# Mutating a nanobody against LYR motif-containing protein 9

The target is LYR motif-containing protein 9 from Danio rerio.

Target sequence: MSPVAGAKFVRTPLQLYRYLLRCCRLLPSEAMQKHYQHAIRQSYNSHVDEDDPQRIQMIIQRAISDADWILNKYTKKK

Starting nanobody, numbered sequentially: QLQLVESGGGLVQAGGSMRLSCAASGFSDDDPMGWHRQAPGKQRELVAKILEDVTLYDDSVKGRFTISRDNTKNTVYLQMNSLKVEDTAVYYCAALVVRGLDEYDYWGQGTQVTVSS

All structures here, and all judgments of whether a mutation helps, hurts or preserves binding, are computed rather than measured.

## Aspartate in place of Lys49, phenylalanine in place of Val54 and Gly100

Problem: The starting binder has no reliable placement on the target, so its contacts are unknown. Does reversing a CDR2 charge and adding aromatic rings to CDR2 and CDR3 help?

Solution: The design scores below the start, which remains the incumbent. No dependable contacts emerge to explain why.

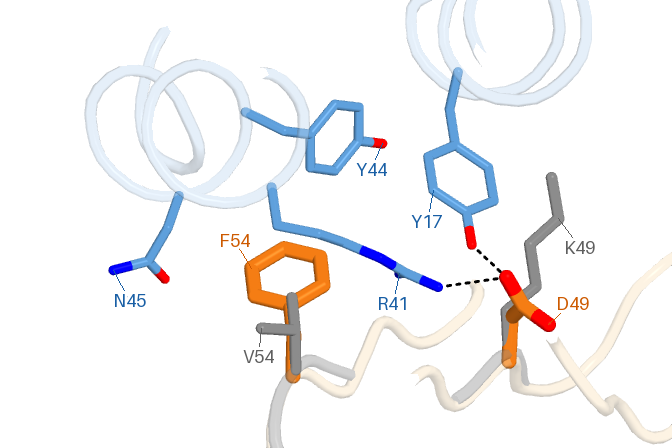
Phenylalanine in place of Val54 and aspartate in place of Lys49 (old gray, new orange), with target Tyr17, Arg41 and Tyr44 (blue). The close-ups each come from a single predicted structure, whose polar contacts are dashed; the text counts only contacts that most of the models share.

## Isoleucine in place of Thr55, asparagine in place of Leu56

Problem: What if these CDR2 neighbors trade character, the first turning hydrophobic and the second polar?

Solution: Predicted affinity is lower than the incumbent's, and the binder's position stays uncertain.

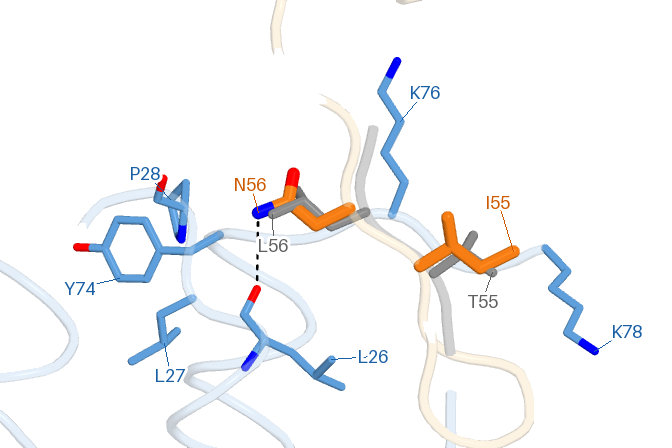
Isoleucine in place of Thr55 and asparagine in place of Leu56, with target Leu26, Pro28 and Lys76.

## Tyrosine in place of Leu51 and Gly100, glutamate in place of Asp105

Problem: Tyrosine can both pack and hydrogen-bond. Does one each in CDR2 and CDR3, plus a longer CDR3 acid, improve on the incumbent?

Solution: The mutations are predicted to impair binding. The binder still finds no definite site.

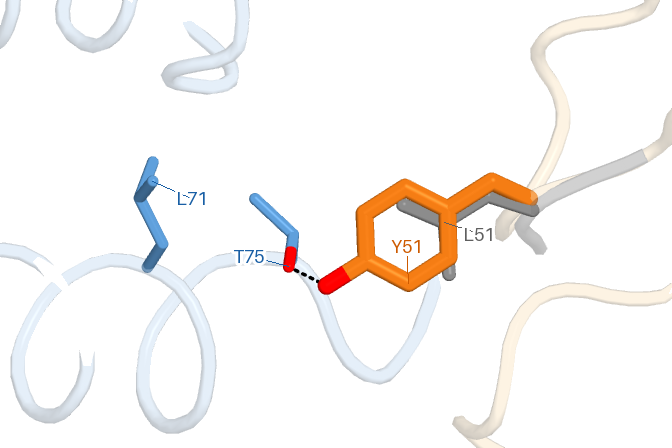
Tyrosine in place of Leu51, with target Leu71 and Thr75.

## Glycine in place of Val54, tyrosine in place of Leu96

Problem: Is it useful to remove a CDR2 side chain while enlarging one in CDR3?

Solution: This design is predicted to bind more weakly than the incumbent, and the structure is too uncertain to suggest a cause.

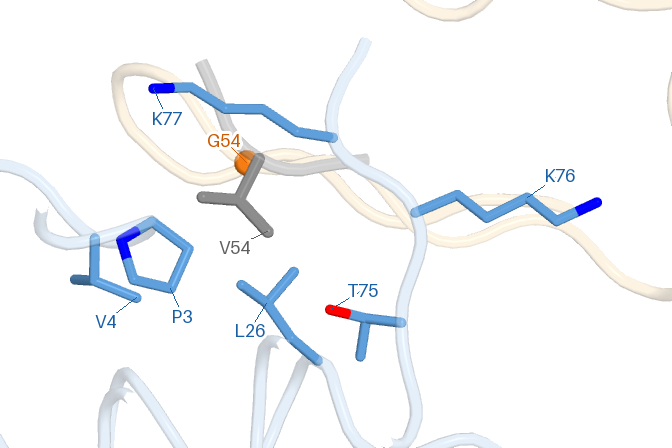
Glycine in place of Val54, with target Val4, Leu26 and Thr75.

## Serine in place of Glu103, glutamine in place of Asp105

Problem: What happens when two CDR3 acids become neutral polar residues?

Solution: The design scores below the incumbent, again without trustworthy contacts to interpret.

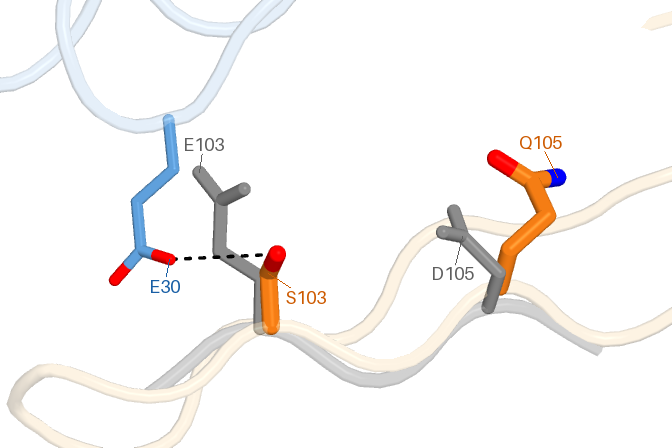
Serine in place of Glu103 and glutamine in place of Asp105, with target Glu30.

## Tryptophan in place of Glu52 and Thr55

Problem: Neither polar CDR2 residue has a known partner. How do two large aromatic side chains fare?

Solution: The design is predicted to bind far more tightly and becomes the incumbent. Trp52 rests against target Val4, Gly6 and Tyr19. Trp55 lies along target Lys76, Lys77 and Lys78, forming a backbone-to-backbone hydrogen bond with Lys76. The rings may settle CDR2 by engaging both ends of the target chain, though neither can be credited alone.

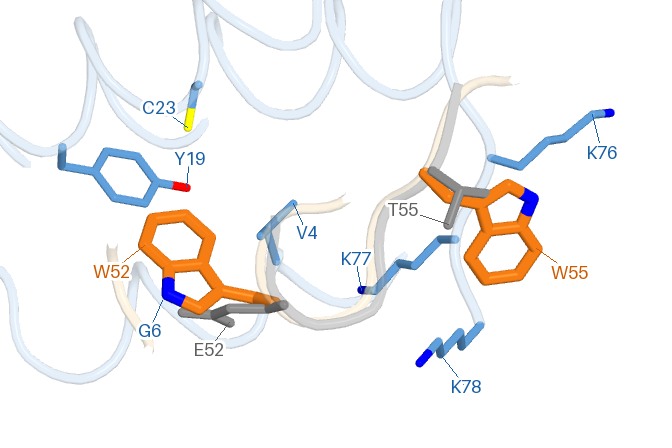
Tryptophan in place of Glu52 and Thr55, with target Val4, Tyr19, Lys76 and Lys78.

## Glutamine in place of Asp30, glutamate in place of Leu101

Problem: In CDR1, Asp30 touches target Arg22. In CDR3, Leu101 contacts target Tyr17 and Tyr44, its backbone hydrogen-bonding to Tyr17. Can the negative charge move between loops?

Solution: Predicted affinity is far lower, and the binder loses its defined position. Removing an acid beside arginine and charging a hydrophobic contact could both be costly.

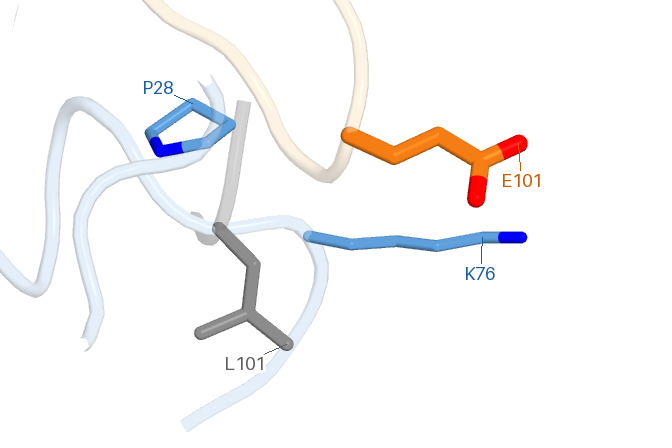
Glutamate in place of Leu101, with target Pro28 and Lys76.

## Glutamate in place of Trp52, aspartate in place of Leu101

Problem: Trp52 meets target Val4, Gly6 and Tyr19, while Leu101 meets target Tyr17 and Tyr44. Can acids serve instead?

Solution: The design scores far below the incumbent, with no reliable placement. A second acid at binder position 101 suggests that those tyrosines favor a nonpolar partner, but the mutations are not separated.

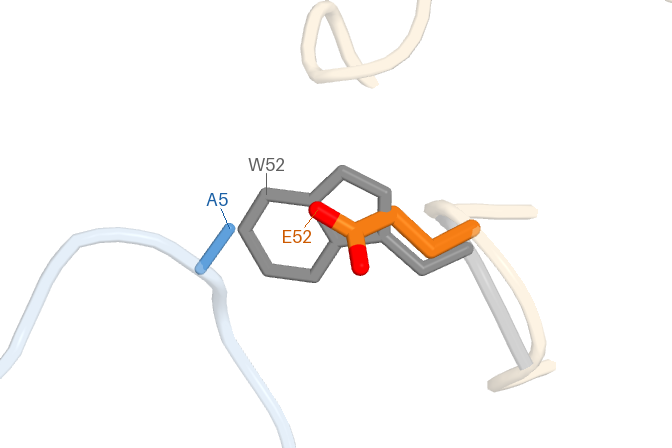
Glutamate in place of Trp52, with target Ala5.

## Glutamate in place of Asp53, tyrosine in place of Gly100

Problem: In CDR2, Asp53 touches target Lys77 and pairs backbones with Lys78. In CDR3, the Gly100 backbone hydrogen-bonds to target Arg18. Do larger residues suit these spots?

Solution: They are predicted to weaken binding greatly, and the docking becomes uncertain. Added bulk at either position may disturb a close backbone approach.

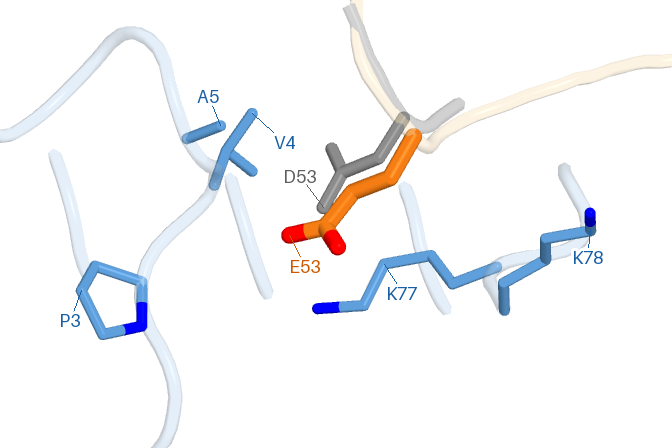
Glutamate in place of Asp53, with target Val4, Lys77 and Lys78.

## Glutamate in place of Trp55, aspartate in place of Leu101

Problem: Trp55 lines the target's terminal lysines, and Leu101 its tyrosine pair. What do acids do here?

Solution: Predicted affinity falls far below the incumbent's, and no clear interface remains. Glutamate is a plausible partner for lysines, so losing Leu101 is the likelier cause.

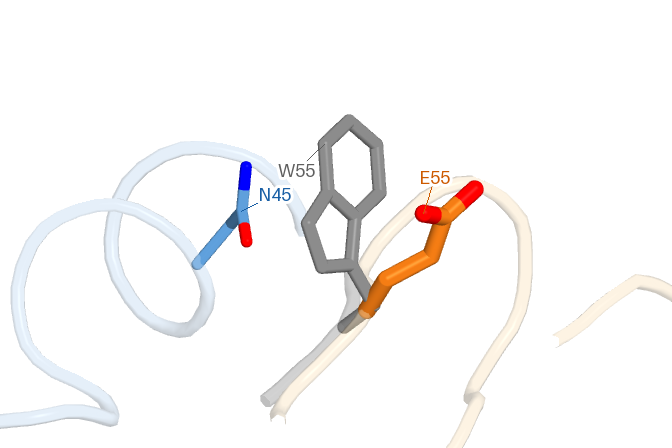
Glutamate in place of Trp55, with target Asn45.

## Threonine in place of Trp55, glycine in place of Leu101

Problem: Would small, uncharged residues suit those same target lysines and tyrosines?

Solution: The design is predicted to bind far more weakly and has no settled position. Both mutations remove packing surface, which probably contributes.

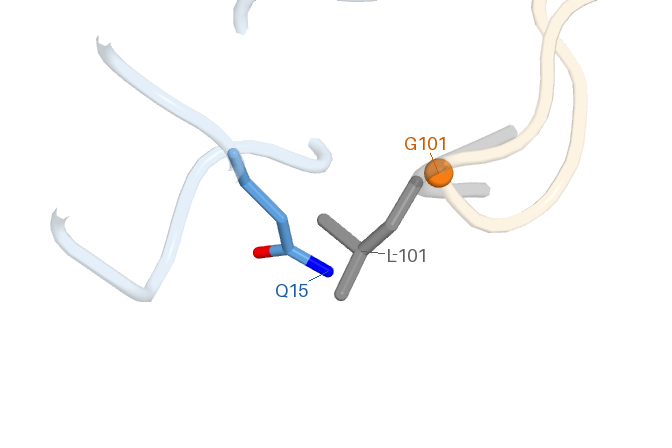
Glycine in place of Leu101, with target Gln15.

## Phenylalanine in place of Lys49, valine in place of Asp53

Problem: Lys49 hydrogen-bonds to the target backbone at Arg25 and Leu27 and touches Leu26. Binder Asp53 adjoins target Lys77 and Lys78. Should these CDR2 positions be hydrophobic?

Solution: The pair is predicted to impair binding severely, leaving the placement unresolved. One possible reason is that phenylalanine cannot supply lysine's side-chain hydrogen bonds.

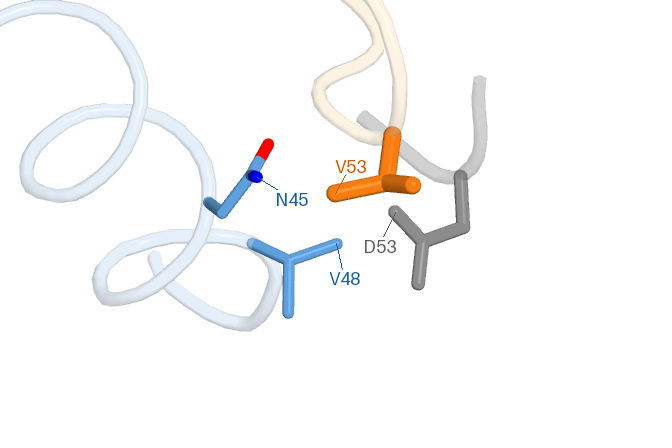
Valine in place of Asp53, with target Asn45 and Val48.

## Isoleucine in place of Leu56, glutamine in place of Glu103

Problem: Leu56 contacts target Pro28 and Thr75. Binder Glu103 touches target Leu21, hydrogen-bonds to Gln37 and forms a salt bridge with Arg41. How do two conservative mutations fare?

Solution: The design scores far below the incumbent, without a dependable interface. Altered branching at binder position 56 may spoil packing. Glutamine also forfeits the salt bridge, but this does not show that the charge is needed.

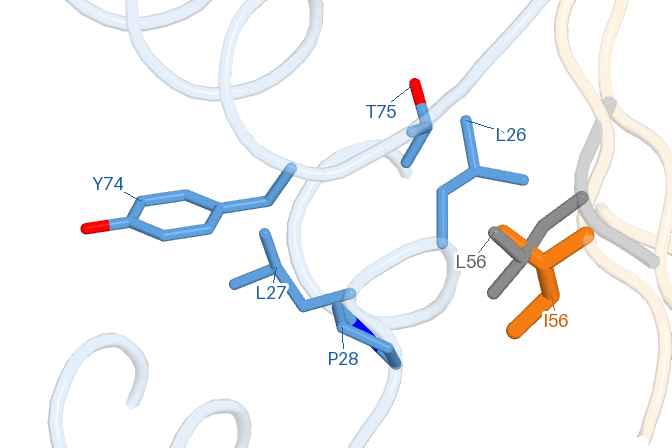
Isoleucine in place of Leu56, with target Pro28, Tyr74 and Thr75.

## Asparagine in place of Lys49, phenylalanine in place of Val54, glutamate in place of Trp55

Problem: Lys49 bonds to the target backbone, Val54 touches target Val4, Leu26 and Thr75, and Trp55 follows the terminal lysines. What comes of changing all three?

Solution: Predicted affinity is higher, making this the incumbent. Asn49 keeps the hydrogen bond to target Arg25, and Phe54 reaches target Pro3, Leu26, Leu71 and Thr75. Glu55 preserves the backbone bond with target Lys76, which therefore needs no tryptophan. Elsewhere, binder Asp30 and His36 gain hydrogen bonds to target Arg22 and Glu30, respectively, while Glu103 loses target Leu21 and Gln37. Fuller hydrophobic packing and an acid near lysines may explain the gain.

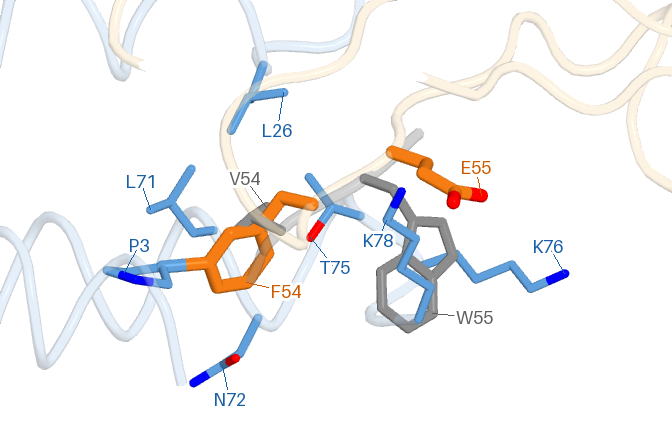
Phenylalanine in place of Val54 and glutamate in place of Trp55, with target Pro3, Leu26, Leu71 and Lys76.

## Glutamate in place of Trp52, leucine in place of Glu103

Problem: Trp52 now touches target Pro3 and Tyr19, and Glu103 retains its salt bridge with target Arg41. What if the first turns acidic and the second hydrophobic?

Solution: The mutations are predicted to strengthen binding and are carried forward. Glu52 hydrogen-bonds to the target backbone at Ala5 and Gly6, while Leu103 nestles against target Leu21 and Gln37. Framework Arg44 gains a salt bridge with target Glu30, as the new bonds from binder Asp30 and His36 disappear. Together, the added contacts seem to outweigh the losses.

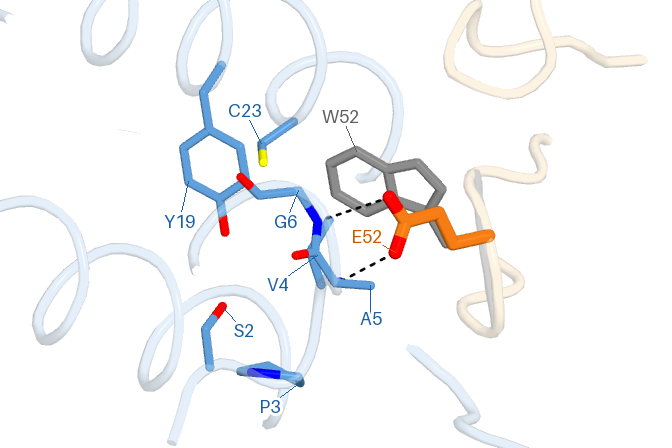
Glutamate in place of Trp52, with target Val4, Ala5 and Gly6.

## Glutamine in place of Arg99, leucine in place of Gly100

Problem: In CDR3, Arg99 has no consistent partner, and Gly100 only grazes target Leu14 and Arg18. Can other side chains do more?

Solution: The design is predicted to bind more weakly than the incumbent. Both new residues merely brush the target, and binder Arg44 loses its salt bridge. The local contacts explain little, though the loop may need glycine's flexibility.

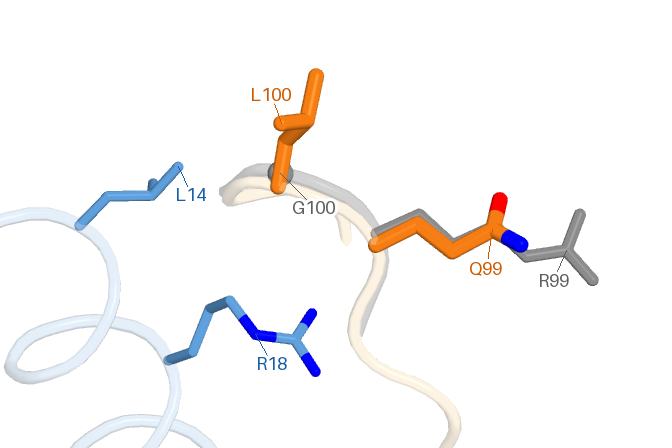
Glutamine in place of Arg99 and leucine in place of Gly100, with target Leu14 and Arg18.

## What this target wants from a binder

The best design differs from the start by Asn49, Phe54, Glu55 and Leu103. It is predicted to bind far more tightly, through an interface modelled with moderate confidence.

Final sequence: QLQLVESGGGLVQAGGSMRLSCAASGFSDDDPMGWHRQAPGKQRELVANILEDFELYDDSVKGRFTISRDNTKNTVYLQMNSLKVEDTAVYYCAALVVRGLDLYDYWGQGTQVTVSS

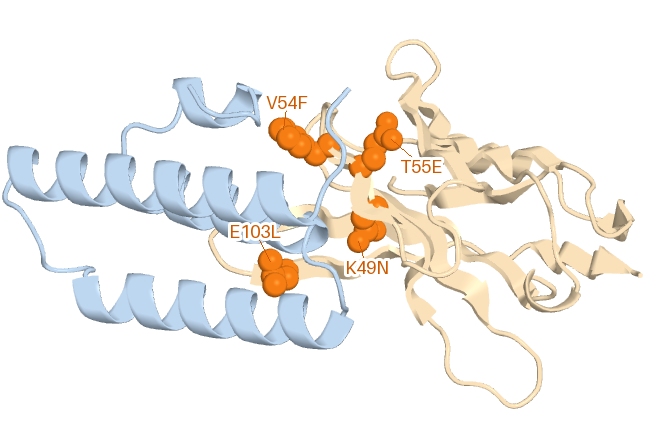
The final complex, with the target pale blue, the binder pale orange and side chains that differ from the start as orange spheres.

The predictions favor a CDR2 that holds the target's backbone. Polar Asn49 and Glu52 bond to target Arg25 and Ala5–Gly6, respectively, while acidic Asp53 and Glu55 pair backbones with the terminal lysines. Hydrophobic Leu51, Phe54 and Leu56 gather around target Leu26.

In CDR3, they favor nonpolar Val98, Leu101 and Leu103 around target Leu21, with Leu101 also meeting target Tyr17 and Tyr44. Complementary charges complete the interface: binder Asp30, Asp105 and Arg44 pair with target Arg22, Arg25 and Glu30, respectively.

They disfavor acids or glycine at binder position 101, bulk at 100, and replacing Asp53 or Leu56. Each of those mutations comes with others, so these cautions remain inferences.